The target is the ribosome-associated translation inhibitor RaiA from Sinomicrobium.

Target sequence: MKTDVHFVKLNTSKRIEDLTVKKIDTLTKKFDWVIKADVFFKQDPSSDGKGKICEIHLSVPGPEIFASSDKTSFEASLAETLDSIRKQLNKRKQQLNPR

Starting binder sequence: SLRRKFRQLKRLARELRQFARDNAGDDNTDEKRQWRRHVRRLARDIAAVGDPDPVEVPRQEVRVRTFLSQAAYLYGADNPPVREMQRKYRAIEQ

The predicted pose of the binder on its target:
């Protein structure tokens, strides 16, 4: 499974990139049908000092999975976005393997 | 050409928004309502991009791919507007 991390009009951060890859790899270990992750980090200046945005798209069987968060740090946005992704992955797993 | 691809993605995002408008009266599940919100935001965001750059174009391409795959699930891959939009998206990838 491949993870691409992008910084939209931002200086890249090796630390954030490595953290993101590690957390996604850990999260997706139980979902071996996840094909690819595309991650975008973005700053939105209109967001009242928050505006550290994380967007994650997963290529999976069925419709693609998407989540995003807008928090005061990229780490916080990544964590919240991954929580949403985890919930959607659990739901998709049940849909792919009904009892 | 980055600008050509971006123009094609903008057009396709507008087609997605129009499809969402045309189908807003069908069974109004929470999934369809959320999908329509995402599509409206996509079309607004992509229209506001002035000078596309090497990261923004891939971002918008991935967003179009995501929401189009969801349209196919929600409204059927054989739905004629959906099928045509998927065909256009595959042509953009080349």
């Amino acid at each position: 499974m491949k993870t691409d991390v992008h910084f939209v009009k931002l200086n890249t951060s090796k630390r954030i990139e490595d953290l993101t890859v590690k957390k996604i790899d850990t999260l997706t270990k139980k979902f071996d049908w996840v094909i690819k992750a595309d991650v975008f980090f973005k700053q939105d200046p209109s967001s009242d000092g928050k505006g550290k945005i994380c967007e994650i798209h997963l290529s999976v069987p069925g419709p693609e999975i998407f989540a995003s968060s807008d928090k005061t740090s990229f780490e916080a946005s990544l964590a919240e976005t991954l929580d949403s992704i985890r919930k959607q992955l659990n739901k998709r797993k049940q849909q792919l393997n009904p009892r | 050409s980055l600008r050509r691809k971006f123009r094609q993605l903008k057009r396709l995002a507008r087609e997605l928004r129009q499809f969402a408008r045309d189908n807003a009266g069908d069974d109004n599940t929470d999934e369809k309502r959320q999908w329509r919100r995402h599509v409206r935001r996509l079309a607004r965001d992509i229209a506001a991009v002035g000078d596309p750059d090497p990261v923004e174009v891939p971002r918008q391409e991935v967003r179009v791919r995501t929401f189009l795959s969801q349209a196919a699930y929600l409204y059927g891959a054989d739905n004629p507007p959906v099928r045509e939009m998927q065909r256009k998206y595959r042509a953009i990838e080349q």

Every structure and every effect on binding described here is computed, not measured.

Round 1 makes the replacement V62T in the binder's third helix, where valine rests against the target's strand residues D38, F40 and H57. The change is predicted to strengthen binding, and T62 joins the parent sequence. Threonine touches the same residues. It probably suits this partly polar patch by keeping valine's branched shape while adding a hydroxyl, although no new hydrogen bond appears.

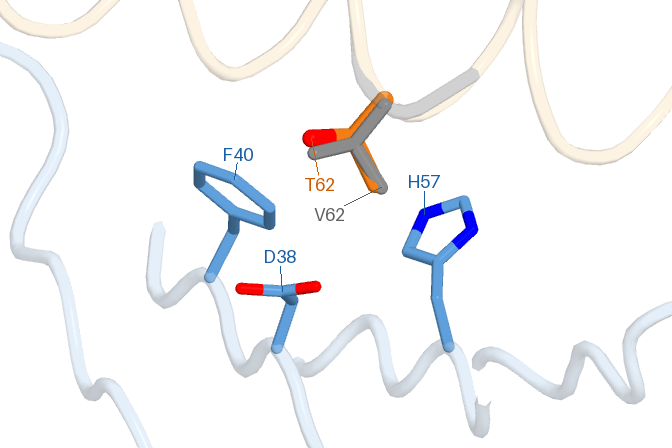
V62T beside target D38, F40 and H57, with the old side chain gray, the new one orange and target residues blue. Dashes in these pictures mark polar contacts in a single prediction; some don't hold up in repeat predictions, and the text doesn't count them.

Round 2 tries H38F+Q70D. Binder H38, in the second helix, lies against target F66, while Q70, in the third, hydrogen-bonds to the backbone of target E64. Predicted binding weakens sharply, and the parent sequence stands. The variant cannot be placed reliably on the target. Aspartate may be too short for that backbone bond and would bring negative charge near E64, but H38F could also be responsible.

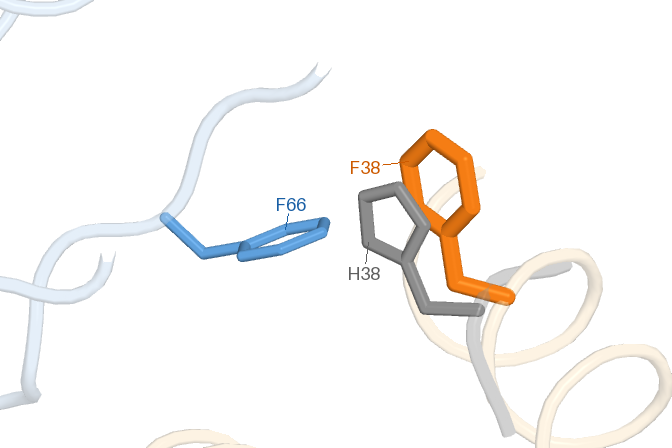
H38F near target F66, with the variant overlaid on the parent's pose.

Round 3 tests R63L, replacing a binder arginine that leans on target H57. Predicted binding is essentially unchanged, so the arginine stays. Leucine keeps H57 and reaches target F66, as binder T66 now does, while binder T62 loses target D38. A positive charge seems dispensable here.

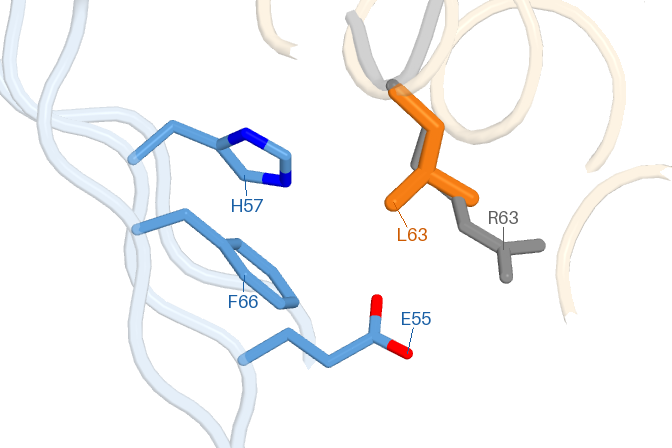
R63L with target E55, H57 and F66.

Round 4 combines T62R+S69Y. Binder T62 sits on target D38, F40 and H57, and binder S69 hydrogen-bonds to the target's E64 backbone. The pair is predicted to weaken binding greatly and is dropped. No dependable pose emerges. Both replacements put large side chains where small ones fitted, so crowding at either site is plausible.

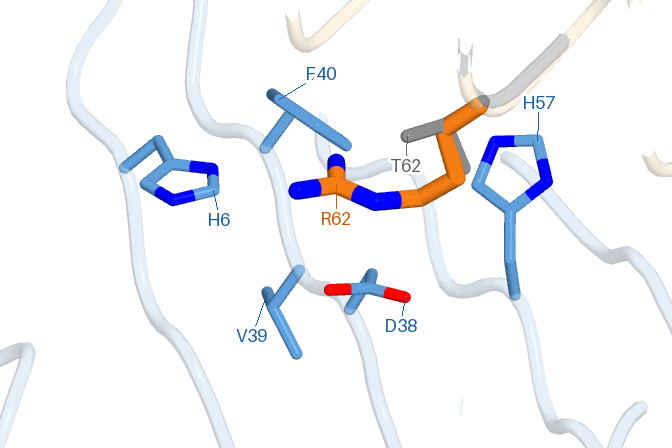
T62R overlaid on the parent's pose, among target H6, D38, V39, F40 and H57.

In round 5 the replacement is R59Y. Binder R59 forms a salt bridge with target E55 and touches target F40 and K42, the latter a like charge. Predicted binding holds about level, and R59 is retained. Tyrosine contacts all of these plus target V8 and hydrogen-bonds to E55, while binder T62 slips off target D38. Broader packing and relief from repulsion may roughly offset the lost salt bridge.

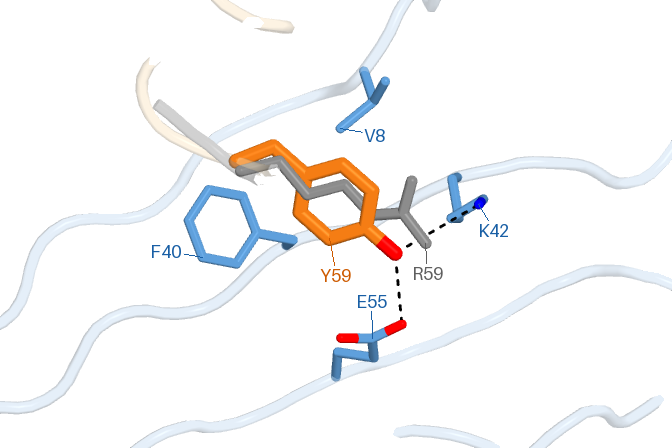
R59Y with target V8, F40, K42 and E55.

Round 6 makes T62S, removing a methyl group from the binder residue that meets target D38, F40 and H57. This is predicted to weaken binding severely, so threonine remains. Serine keeps F40 and H57 but loses D38. That contact also vanished in rounds 3 and 5 at no clear cost, so the likelier explanation is that the site needs the filling shape that valine and threonine share.

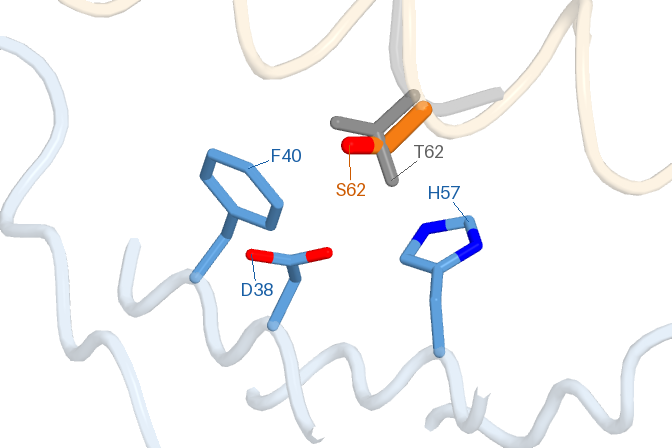
T62S beside target D38, F40 and H57.

Round 7 pairs H38I+T62E, altering the binder's contact with target F66 and its contact with target D38, F40 and H57. A steep fall in predicted binding rules the variant out. Its placement is uncertain. Glutamate would set a longer, negative side chain next to the target's aspartate, though the loss of the histidine ring may matter too.

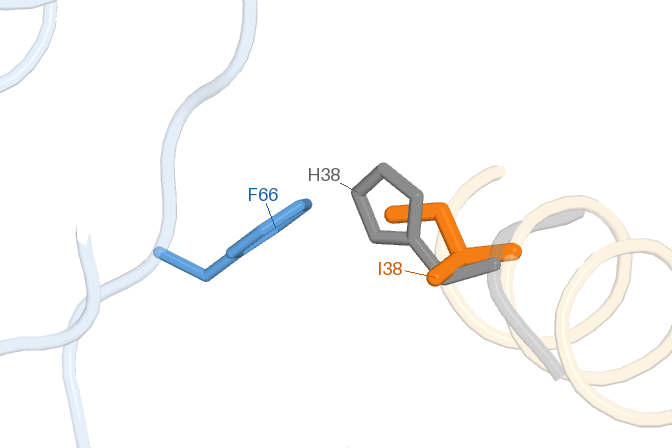
H38I near target F66, overlaid on the parent's pose.

Round 8 introduces R63L+R65E. Binder R63 touches target H57, and binder R65 forms salt bridges with target D38 and E64. Binding is predicted to become much weaker, and the parent sequence is kept. There is no trustworthy pose to inspect. Since R63L alone made little difference, R65E is the likely cause, turning attraction to the acidic pair into repulsion.

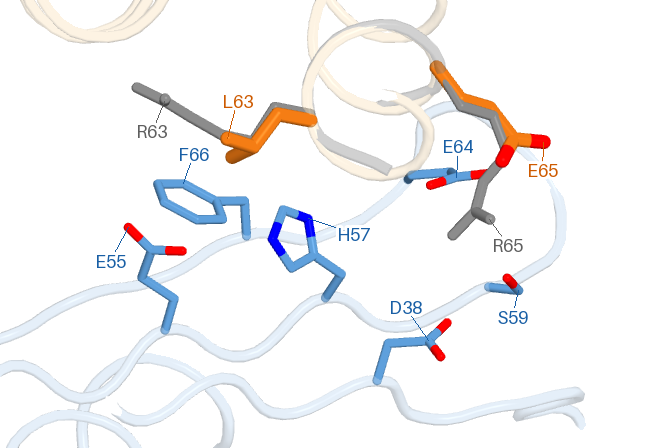
R65E and R63L with target D38, E55, H57, S59, E64 and F66.

Round 9 tries V55W+R63T, where binder V55 rests on target V8 and binder R63 on target H57. The combination is predicted to weaken binding substantially and is set aside. T63 still touches H57, but W55 finds no consistent partner. Tryptophan may be too bulky to settle against V8, although threonine's share in the loss is unknown.

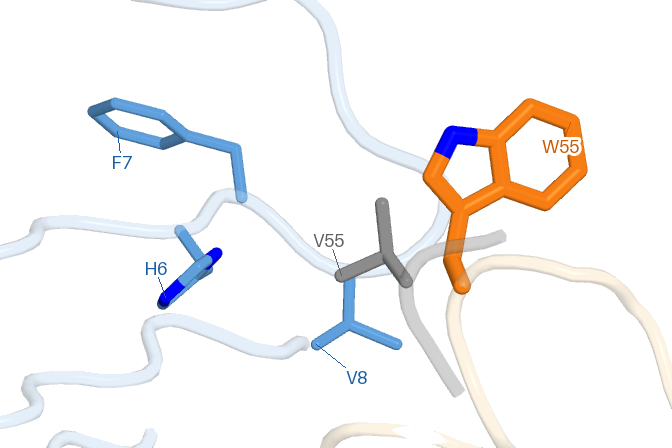
V55W near target H6, F7 and V8.

Round 10 tests H38T+E56Q. Binder H38 contacts target F66, whereas binder E56 only grazes target V8. Predicted binding drops heavily, so neither replacement is kept. The modelled arrangement is unreliable. Losing the histidine's fit against F66 is a plausible cause, but H38 is never replaced alone, and E56Q also removes a charge.

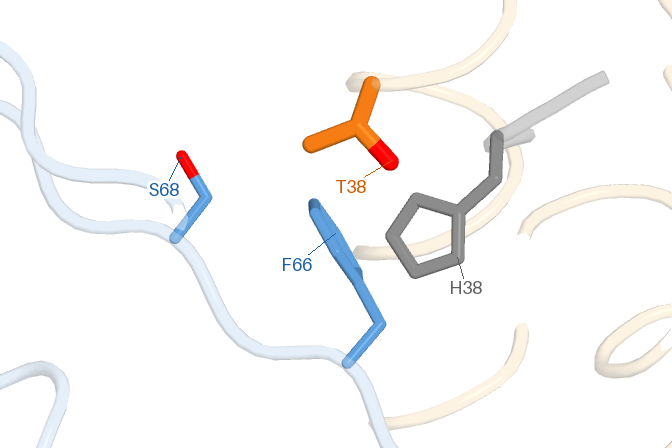
H38T with target F66 and S68.

Round 11 brings T66Y+S69R. Binder T66 nestles against target H57 and E64 and hydrogen-bonds to both, while binder S69 bonds to the E64 backbone. These replacements are predicted to weaken binding drastically and are discarded. No convincing complex results. Large side chains probably cannot reproduce the close approach that the small hydroxyl-bearing ones allow.

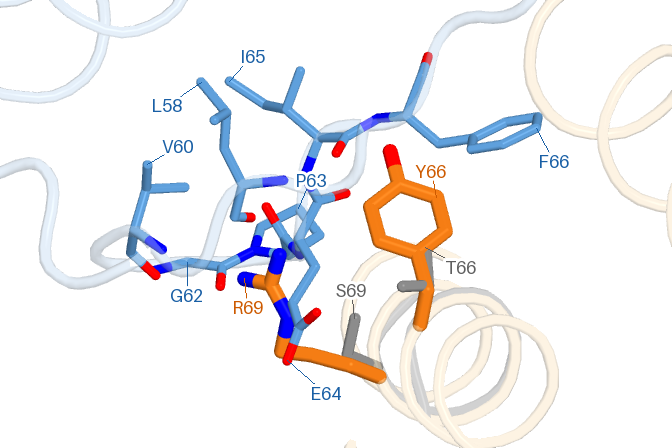
T66Y and S69R overlaid on the parent's pose, near target L58, V60, G62, P63, E64, I65 and F66.

Round 12 makes T66Q+Y73A, changing the binder's hydrogen-bonding partner for target H57 and E64 and the ring that covers target P63. The prediction is far weaker binding, leaving the parent sequence as it was. The pose is again in doubt. Glutamine may be too long for threonine's bonds, and alanine offers the proline little surface, so either could contribute.

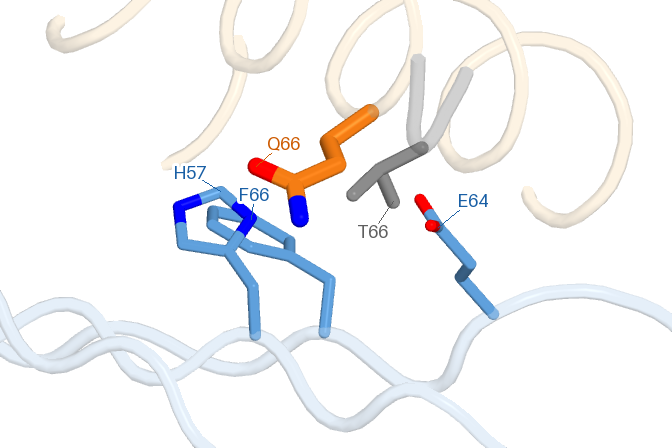
T66Q with target H57, E64 and F66.

Round 13 combines F6V+P58I. Binder F6, in the first helix, has no lasting target contact, and binder P58, in the third, just brushes target F40. Together they are predicted to strengthen binding, and both enter the parent sequence. I58 lies against target H6 and F40, binder E56 settles onto target V8, and V6 stays clear of the target. Added nonpolar packing is a reasonable explanation, and removing proline may steady the helix, but an indirect effect of F6V cannot be excluded.

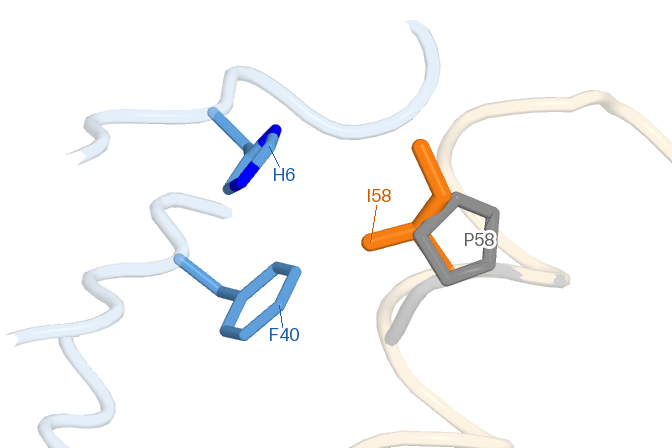
P58I beside target H6 and F40.

Round 14 tries R59Y+Y73R. Binder R59 contacts target F40, K42 and E55, and binder Y73 covers target P63. This is predicted to weaken binding, and the pair is not adopted. Y59 repeats its round 5 contacts, R73 still touches P63, and binder T66 gains target F66. However, binder D53, E56 and R63 lose target K9, V8 and H57, respectively. Arginine may suit proline less well than a ring does, though R59Y was neutral only before its neighbor became I58.

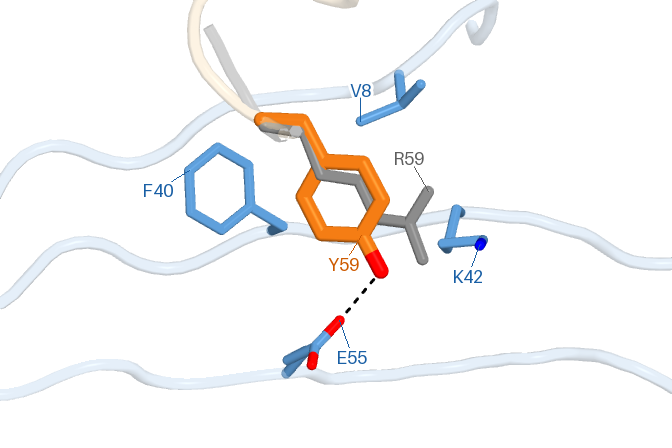
R59Y in the updated parent, with target V8, F40, K42 and E55.

Round 15 tests R59V+R65Y, replacing the binder arginines that pair with target E55 and with target D38 and E64, respectively. Predicted binding suffers a large loss, and both arginines stay. The variant has no well-defined position on the target. Neither new residue can form a salt bridge, and valine probably lacks the reach that lets tyrosine compensate at position 59.

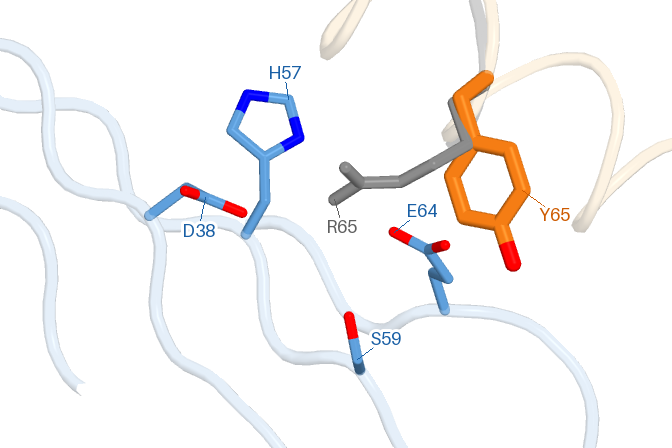
R65Y overlaid on the parent's pose, near target D38, H57, S59 and E64.

Round 16 makes I58F+Q70L. Binder I58 touches target H6 and F40, and binder Q70 hydrogen-bonds to the target's E64 backbone. Weaker binding is predicted, so the parent sequence holds. F58 keeps isoleucine's partners, while L70 trades the hydrogen bond for contact with target P63. Binder R59 gains packing against target E55, and binder V55 loses target H6. The missing backbone bond may explain the decline, although the bulkier F58 could share the blame.

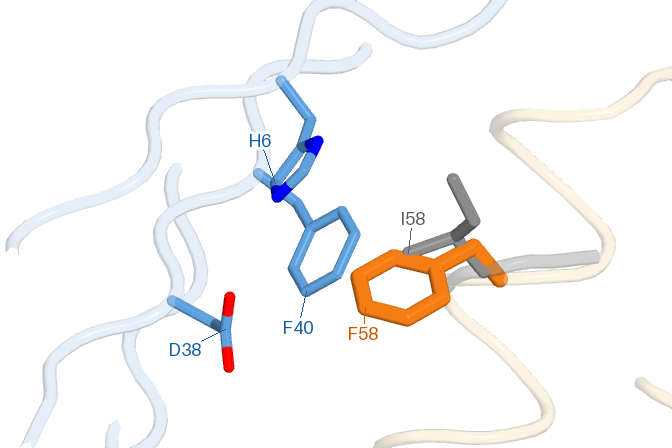
I58F with target H6, D38 and F40.

The best design carries F6V+P58I+V62T. It is predicted to bind far more strongly than the starting binder, with a confidently modelled interface.

Final sequence: SLRRKVRQLKRLARELRQFARDNAGDDNTDEKRQWRRHVRRLARDIAAVGDPDPVEVIRQETRVRTFLSQAAYLYGADNPPVREMQRKYRAIEQ

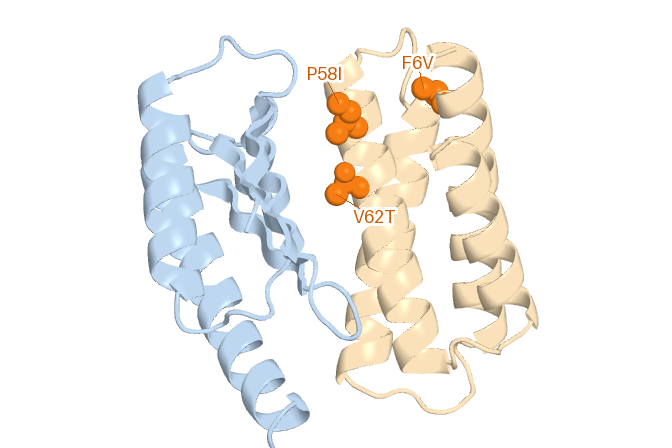
The final complex, with the target pale blue, the binder pale orange and side chains that differ from the start as orange spheres.

The predictions favor a binder whose third helix lies across the target's strands and the loop bearing P63 and E64. The clearest preference is at binder position 62, where small, branched threonine outdoes both valine and serine against target D38, F40 and H57. Binder R65 appears to need its positive charge for target D38 and E64. Position 59 accepts arginine or tyrosine beside target E55, and position 63 accepts arginine or leucine over target H57.

On the less certain evidence of paired replacements, the predictions favor keeping the binder's hydrogen-bonding T66, S69 and Q70 around target E64, and its moderately sized nonpolar V55 and I58 against target H6, V8 and F40. They also favor the rings of binder H38 on target F66 and binder Y73 on target P63. The things to avoid are negative charge facing the target's acidic residues, bulky side chains in the close-fitting sites, and trading a hydrogen bond for nonpolar contact alone.